# Editing a minibinder against a protein acetyllysine N-acetyltransferase

The target is a protein acetyllysine N-acetyltransferase from the Terrabacteria group, or possibly one domain of it.

Target sequence: MATNDLEAARQVLADARRIVAFTGAGISTDSGIPDLAGIESILRAEPDFHGNGFTMLDPDFAQREPAVFYHLYRQTFFHPQAQPNAAHRFLAQLARQGLLAGIVTMNIDGLHQRAGSQHVIEYWGDMRLNRCVQCQRRYDWDLAVHQPVPHCPICGGLVLPDFVLRRLAAYSDAEWAGEHLLQSADAILIIGTQRQAASFPDGTPKIVVNQRAQPVRGQDTVMLTGNAAEICRQLTADLPDNQVQSTV

Starting binder sequence: DEEEEIEYLEDMLREYFMELYMLNMRLEELLKEFDKNPDNYEKIEEVIKELIRVIKEIEEVLKEMEELQ

Folding the sequences together gives this model.
């Protein structure tokens, strides 16, 4: 792993009073959840499916071919046993210290919340919300844990994830809240996504954590290339409340 | 390394396609509510500008990938 400028990142964190994180699928790969490239590879290897992630998650497809949908869902998005990793815990620690104002995430895995983060803006919502397509009753994901193709115990209708039934529509209030949160930041942590710096406020210091390097633009961006969980573990150790004086 | 650069460009495309999808869904929502919220004109214009930007970025990535082949 190339030498990262961890000291520059530490300085950005030390100077910031209102950090906002923006996270993508790459923050969860050490928790066993594939990123976008991994999902693409899984779908291409499936002999009974011809499409991409957007066609797999189409509610018309999921209703026509629910067994195929749930088979693929369990290989891609549905990992109920996944646990937070050091990157999720790093953000939760920043929030406990009053340094992180919130998290804007592209993810639906709920791992930020499981790590203890409380202000999490999920553009696509939470994969724990599922609905019967017939009677609209709401269920946690437990039905999918126990049944290959879950059905409503009351009416017998197919149960599907709510974000699928919403056609992957982002919640308008979440998008608005996320944009405002990012504009309010005096430093932005961008973890596990190749979303370009131009998508974020100009002039705000940025720390990018990604397995692949991206071109650094301007003086306000620190690039940390490598494993997100390992990098965040190192950053966690350097937080002020974790630098213990040995005298008391 | 050309293989690492192609993988980076592919990651960028995946993110741009996700961004494009989100912008399209936001535009659909704004259009559905337009009669009720005519103040949406400014938001619709902003989304259209972002769609144009993303499409241009996709074109640039595709050109770079073509040059590597």
């Amino acid at each position: 792993m190339a030498t990262n400028d961890l000291e520059a990142a530490r300085q950005v964190l030390a100077d910031a009073r209102r950090i906002v994180a923006f996270t993508g699928a790459g923050i969860s790969t050490d928790s066993g959840i594939p990123d976008l490239a991994g999902i693409e590879s899984i779908l291409r290897a499936e002999p009974d499916f011809h499409g991409n992630g957007f066609t797999m998650l189409d509610p018309d497809f999921a209703q026509r071919e629910p067994a195929v949908f749930y088979h693929l869902y369990r290989q891609t998005f549905f990992h109920p046993q996944a646990q937070p990793n050091a990157a999720h815990r790093f953000l939760a620690q920043l929030a406990r210290q009053g340094l992180l104002a919130g998290i804007v995430t592209m993810n639906i895995d709920g791992l930020h919340q499981r790590a203890g983060s409380q202000h999490v803006i999920e553009y696509w919502g939470d994969m724990r919300l599922n609905r019967c397509v017939q009677c609209q009753r709401r269920y946690d994901w437990d039905l999918a844990v126990h049944q290959p193709v879950p059905h409503c115990p009351i009416c017998g209708g197919l149960v599907l994830p709510d974000f699928v039934l919403r056609r992957l529509a982002a919640y308008s209030d979440a998008e608005w809240a996320g944009e405002h949160l990012l504009q309010s930041a005096d430093a932005i942590l961008i973890i596990g996504t190749q979303r370009q710096a131009a998508s974020f406020p100009d002039g705000t210091p940025k720390i990018v954590v990604n397995q692949r390097a991206q071109p650094v633009r301007g003086q306000d961006t620190v690039m940390l290339t490598g494993n997100a969980a390992e990098i965040c573990r190192q950053l966690t150790a350097d937080l002020p409340d974790n630098q213990v004086q040995s005298t008391v | 390394d050309e293989e690492e650069e192609i993988e980076y460009l592919e990651d960028m495309l995946r993110e741009y396609f996700m961004e494009l999808y989100m912008l399209n869904m936001r535009l659909e929502e704004l259009l559905k509510e337009f009669d009720k919220n005519p103040d949406n004109y400014e938001k619709i214009e902003e989304v259209i500008k972002e769609l144009i930007r993303v499409i241009k970025e996709i074109e640039e990535v595709l050109k770079e990938m073509e040059e590597l082949q």

All structures and binding effects here are computed predictions, not measurements.

## Helix 1 and the target surface around Leu36 and Phe54

Trial 1. What does R14E do, given that binder Arg14 rests against target Leu36 and Ala37 and forms a salt bridge with Glu40?

Result: Predicted affinity falls sharply, and the binder can no longer be placed reliably. The reversed charge probably turns attraction to target Glu40 into repulsion.

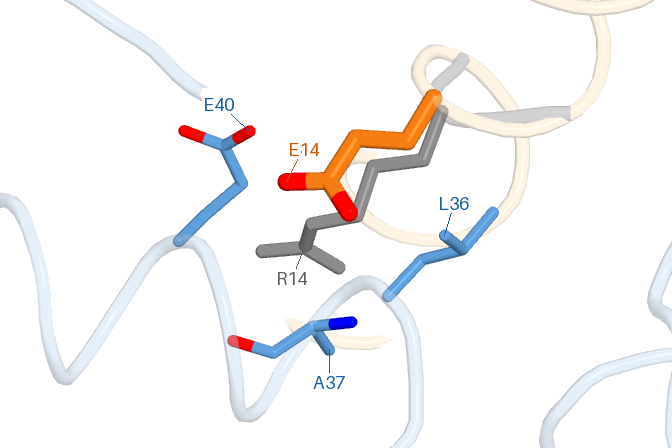
R14E is shown with the old side chain in gray, the new one in orange, and target Leu36, Ala37 and Glu40 in blue. Throughout, dashed lines are the polar contacts of just the one model drawn; the description keeps to bonds found in a majority of the models.

Trial 2. Binder Tyr21 touches target Phe54 and Leu168 and hydrogen-bonds to the Arg167 backbone. How does Y21M fare?

Result: It underperforms in silico, with no dependable pose. Methionine is hydrophobic too, so the missing ring or hydroxyl is the likely cause.

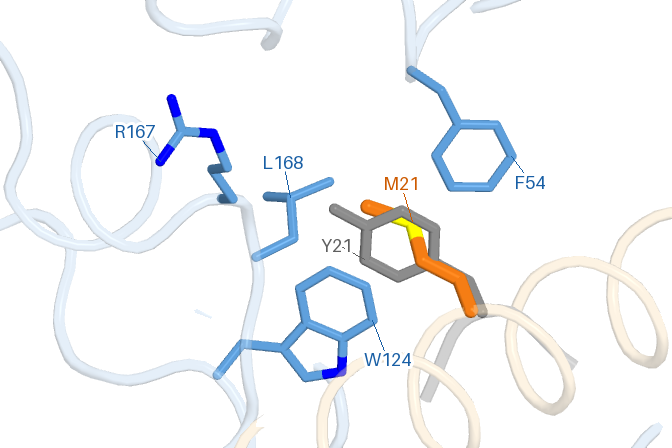
Y21M is shown with target Phe54, Trp124, Arg167 and Leu168.

Trial 3. Binder Met18 contacts target Leu36, Phe54 and Trp124, binder Glu19 grazes target Arg195, and binder Met22 meets target Met106, Tyr123 and Trp124. What follows from M18F + E19W + M22V?

Result: The modelled interface deteriorates greatly, leaving the binder's placement uncertain. Stiffer side chains may fit this patch less well than flexible methionines, but no single edit can be blamed.

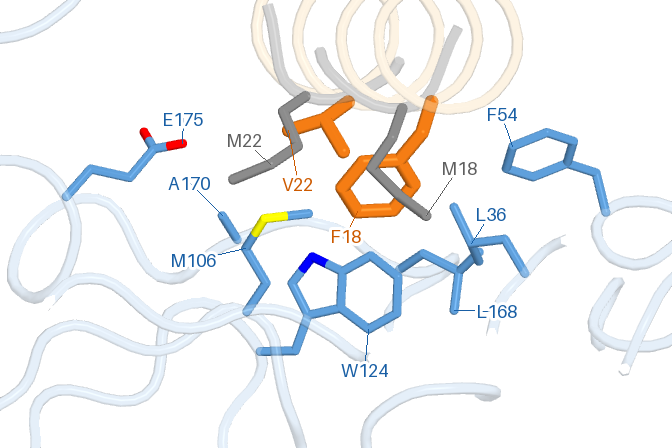
M18F + M22V is shown among target residues including Leu36, Phe54, Met106 and Trp124.

## Near target Glu175 and Ser199

Trial 4. What happens with R26H, where binder Arg26 only brushes target Glu175?

Result: The edit is predicted to diminish binding. His26 contacts target Ala169 and hydrogen-bonds to Ser172, while binder Glu19 gains a salt bridge with target Arg195 and binder Met22 reaches target Leu168. These added contacts do not explain the decline.

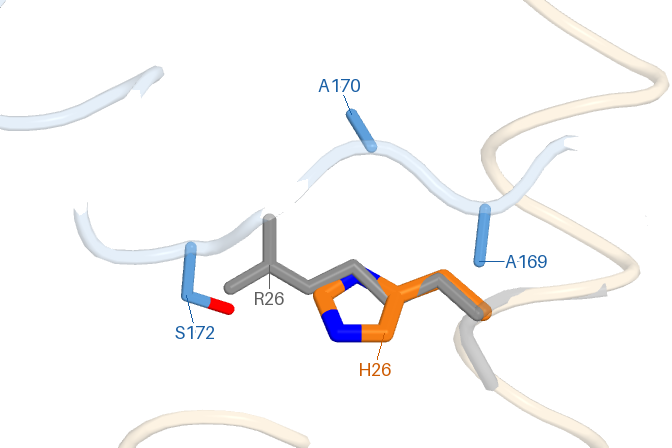
R26H is shown with target Ala169, Ala170 and Ser172, with the old binder overlaid on the new pose.

Trial 5. On helix 2, binder Arg53 makes glancing contact with target Ser199. What is the effect of R53Y?

Result: Predicted affinity falls. Tyr53 finds no lasting partner, perhaps because a rigid ring cannot reach the surface as arginine can.

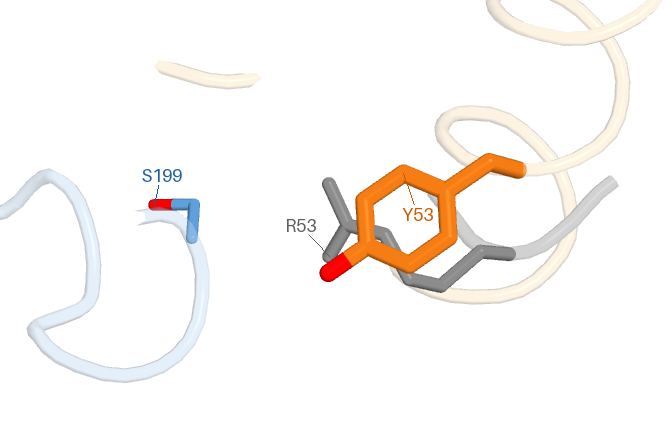
R53Y is shown beside target Ser199.

## Along the middle and far end of helix 1

Trial 6. How does M18H change things where binder Met18 lies against target Leu36, Phe54 and Trp124?

Result: It is expected to reduce affinity severely, and no trustworthy pose emerges. A short, polar ring is probably a poor match for these hydrophobic side chains.

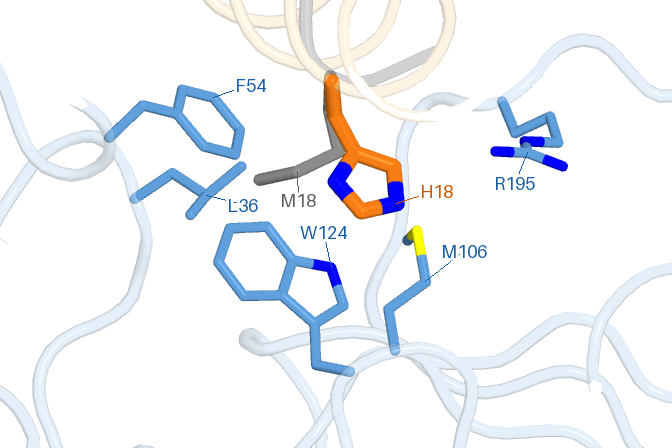
M18H is shown with target Leu36, Phe54, Met106, Trp124 and Arg195.

Trial 7. Binder Glu15 sits against target Thr193 and Gln194, hydrogen-bonding to the threonine. What does E15L do?

Result: The variant underperforms badly in silico and has no well-defined pose. Leucine's side chain cannot accept a hydrogen bond, which suggests that this target loop needs a polar partner.

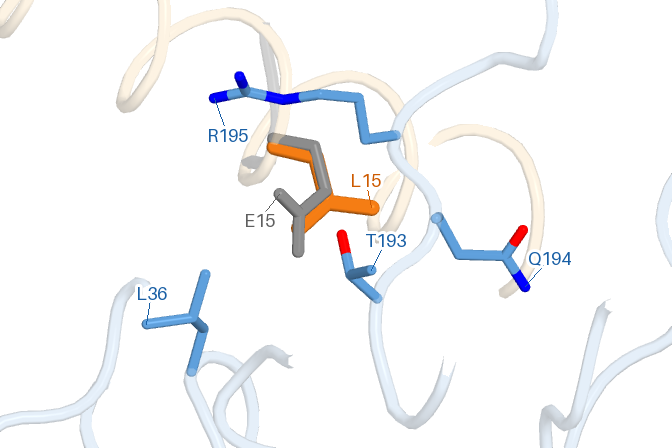
E15L is overlaid on the earlier design's pose, with target Leu36, Thr193, Gln194 and Arg195.

Trial 8. What about E15P, which replaces the same partner of target Thr193 and Gln194?

Result: Predicted affinity falls steeply, and the placement is again uncertain. Proline also forfeits the hydrogen bond and may distort helix 1 besides.

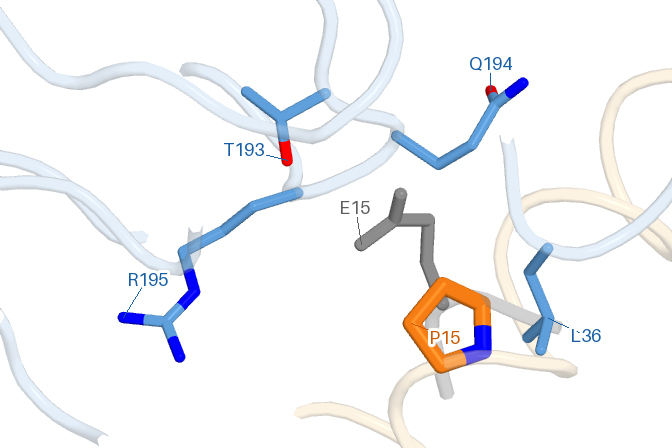
E15P is shown with target Leu36, Thr193, Gln194 and Arg195.

Trial 9. Binder Glu29 lightly touches target Ser172. How does E29F compare?

Result: The modelled interface deteriorates. Phe29 makes no consistent contact with the target, so the edit probably leaves a hydrophobic ring exposed to water.

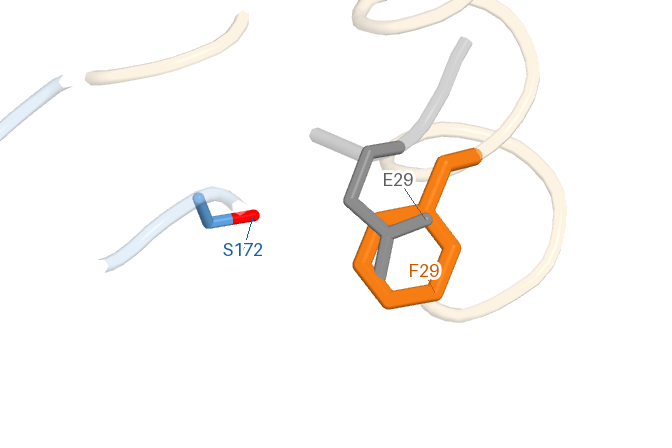
E29F is shown near target Ser172.

Trial 10. What comes of E19G, given that binder Glu19 only grazes target Arg195?

Result: It is predicted to diminish binding greatly, with no reliable pose. So faint a contact hardly explains the loss, but glycine may destabilize the middle of helix 1. The starting sequence remains the best design so far.

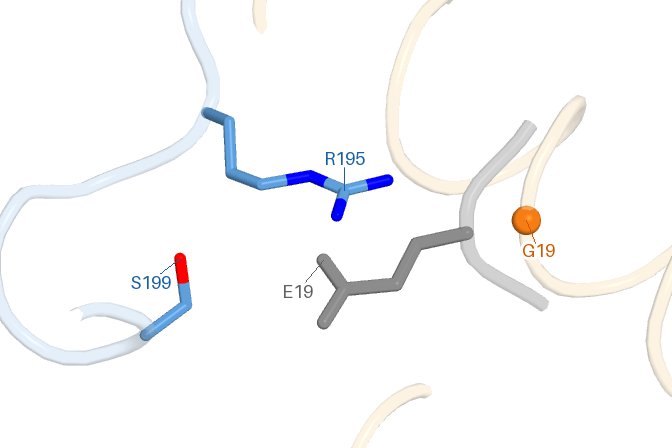
E19G is shown with target Arg195 and Ser199.

## Helix 1, from the target's Arg212 loop to Phe54

Trial 11. Binder Tyr8 leans on target Gln194, Gln214 and Pro215. What does Y8L do?

Result: It is predicted to boost binding, and the variant becomes the best design so far. Leu8 keeps target Gln194 and Gln214, gives up Pro215, and adds Arg212 and Ala213. The smaller hydrophobic side chain may settle more closely against these loops.

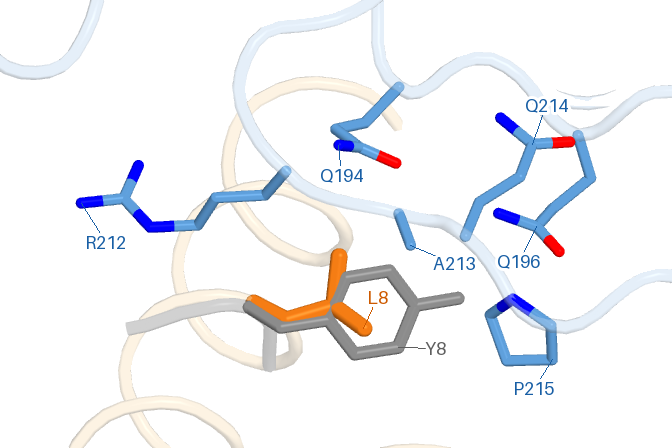
Y8L is shown with target Gln194, Gln196 and Arg212 through Pro215.

Trial 12. With binder Leu8 now touching target Gln194, Arg212, Ala213 and Gln214, how does L8D fare?

Result: Predicted affinity falls sharply, so Leu8 stays. Asp8 forms a salt bridge with target Arg212 but loses the other contacts. An ion pair apparently cannot replace leucine's broader fit.

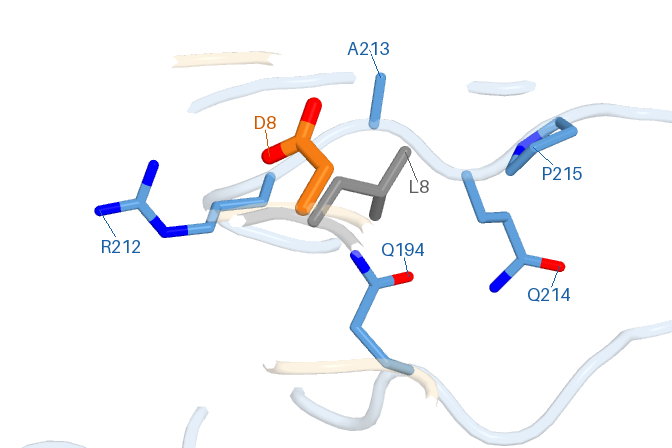
L8D is shown with target Gln194 and Arg212 through Pro215.

Trial 13. Binder Phe17 just skims target Phe54. What is the effect of F17Y?

Result: Predicted affinity is about the same, and the edit is not kept. Tyr17 makes the same faint contact, while binder Leu8 loses touch with target Gln194. The added hydroxyl seems to find no partner.

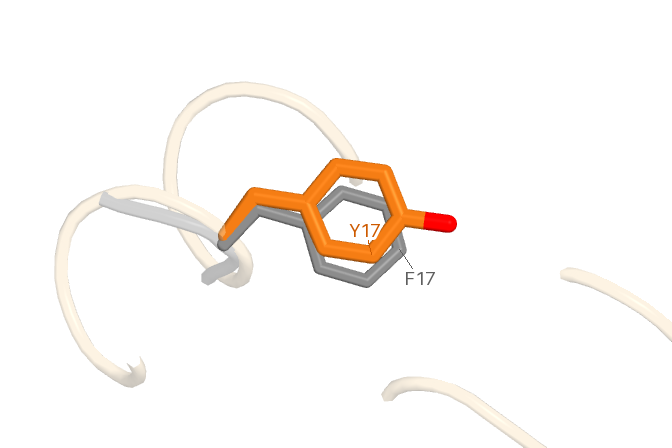
F17Y is shown with no target residue close enough to draw.

## Helix 2 and position 18 of helix 1

Trial 14. Binder Glu46 has no persistent contact with the target. What happens with E46L?

Result: The modelled interface improves greatly, and E46L joins Y8L in the best design so far. Leu46 lies against target Glu175 and Trp176, and the pose shifts. Binder Met12 now touches target Gln194, whose backbone gains hydrogen bonds from binder Glu15 and Tyr16. Binder Glu7 no longer rests on target Arg212, and binder Leu8 leaves target Gln194 and Ala213. Removing a negative charge near an acidic target helix, while offering its tryptophan a nonpolar partner, probably lets helix 2 engage.

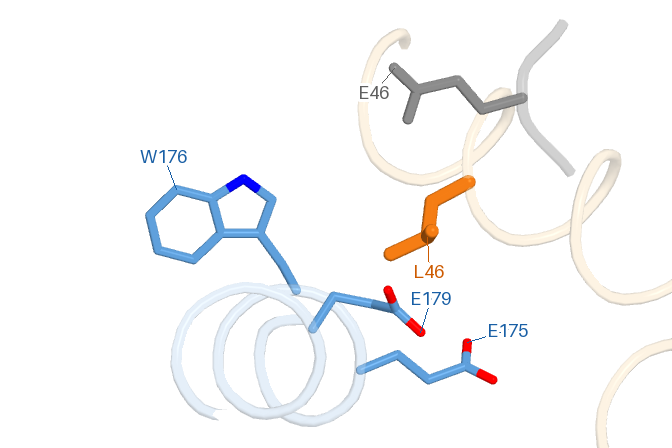
E46L is shown with target Glu175, Trp176 and Glu179.

Trial 15. Further along helix 2, binder Val61 has no regular target partner. What does V61A do?

Result: The modelled interface is essentially unchanged, and Val61 stays. Ala61 does not engage the target either, which probably explains the tolerance.

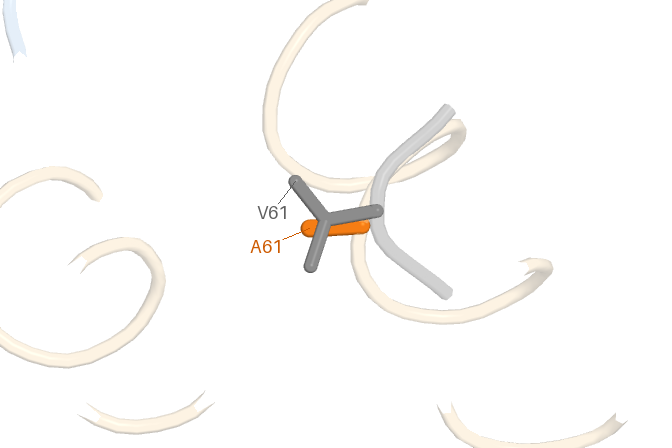
V61A is shown with no target residue near enough to include.

Trial 16. How does L46R fare, where binder Leu46 meets target Glu175 and Trp176?

Result: It performs about equally in silico, so Leu46 is retained. Arg46 still touches target Trp176, and binder Leu8 picks up target Gln214. Since leucine and arginine both serve, what matters may be the absence of negative charge and a stretch of hydrocarbon to lay against the tryptophan.

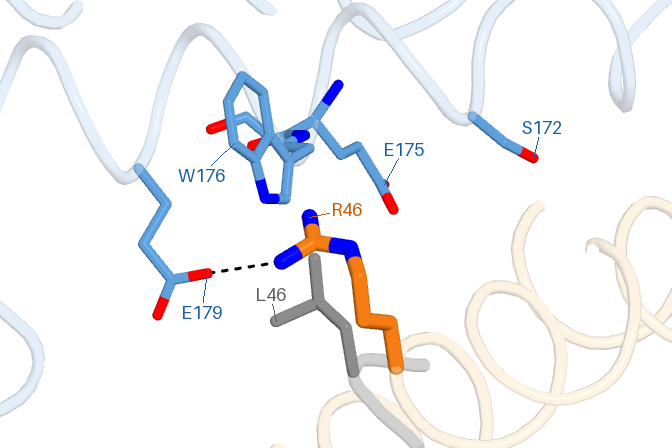
L46R is shown with target Ser172, Glu175, Trp176 and Glu179.

Trial 17. Binder Met18 now touches target Leu36 and Phe54, and binder Lys43 contacts target Ser172 and forms a salt bridge with Asp173. Binder Glu50 pairs with target Arg195 but lies near the like charges of target Glu175 and Glu179. What follows from M18Y + K43Y + E50N?

Result: The combination is expected to enhance affinity, and all three edits are kept. Binder Tyr18 holds target Leu36 and Phe54 and adds contacts and hydrogen bonds with Glu40 and the Gly53 backbone. Binder Tyr43 spreads over target Ser172, Asp173 and Trp176, and binder Asn50 hydrogen-bonds to target Glu175. Elsewhere, binder Glu15 reaches target Leu36, binder Arg14 loses its salt bridge with target Glu40, and binder Glu19 leaves target Met106. New hydrogen bonds, wider packing and less repulsion may outweigh the lost salt bridges, though no edit can be credited alone.

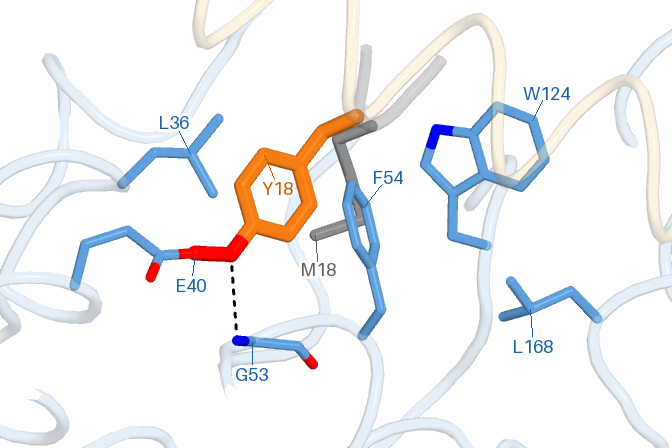
M18Y is shown with target Leu36, Glu40, Gly53, Phe54, Trp124 and Leu168.

## The whole interface

The best design overall carries Y8L + M18Y + K43Y + E46L + E50N. It far outperforms the start in silico, and its interface is predicted with confidence.

Final binder sequence: DEEEEIELLEDMLREYFYELYMLNMRLEELLKEFDKNPDNYEYIELVIKNLIRVIKEIEEVLKEMEELQ

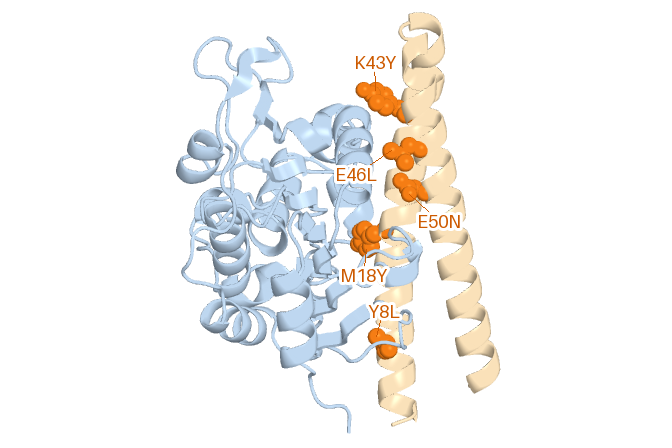
The final complex is shown with the target in pale blue, the binder in pale orange, and side chains that differ from the start as orange spheres.

What does this target want from a binder? On binder helix 1, the predictions favor a compact hydrophobic residue at position 8 beside target Arg212, arginine at 14 against target Leu36 and Ala37, and a hydrogen-bonding glutamate at 15 for target Thr193 and Gln194. They favor tyrosine at 21 against target Phe54. Binder position 18 appears to need hydrophobic bulk for target Leu36 and Phe54, supplied by methionine or by tyrosine, which adds hydrogen bonds but is tested only alongside other edits.

On binder helix 2, the predictions favor avoiding negative charge opposite target Asp173, Glu175 and Glu179, and covering target Trp176. Leucine or arginine at binder position 46 has the clearest support, while Tyr43 and Asn50 are supported only as part of a combination.

The predictions disfavor acidic residues at binder positions 8, 14 and 46, leucine or proline at 15, histidine at 18 or 26, glycine at 19, and aromatic rings that find no partner at 29 or 53. A new salt bridge or hydrogen bond does not by itself ensure higher predicted affinity.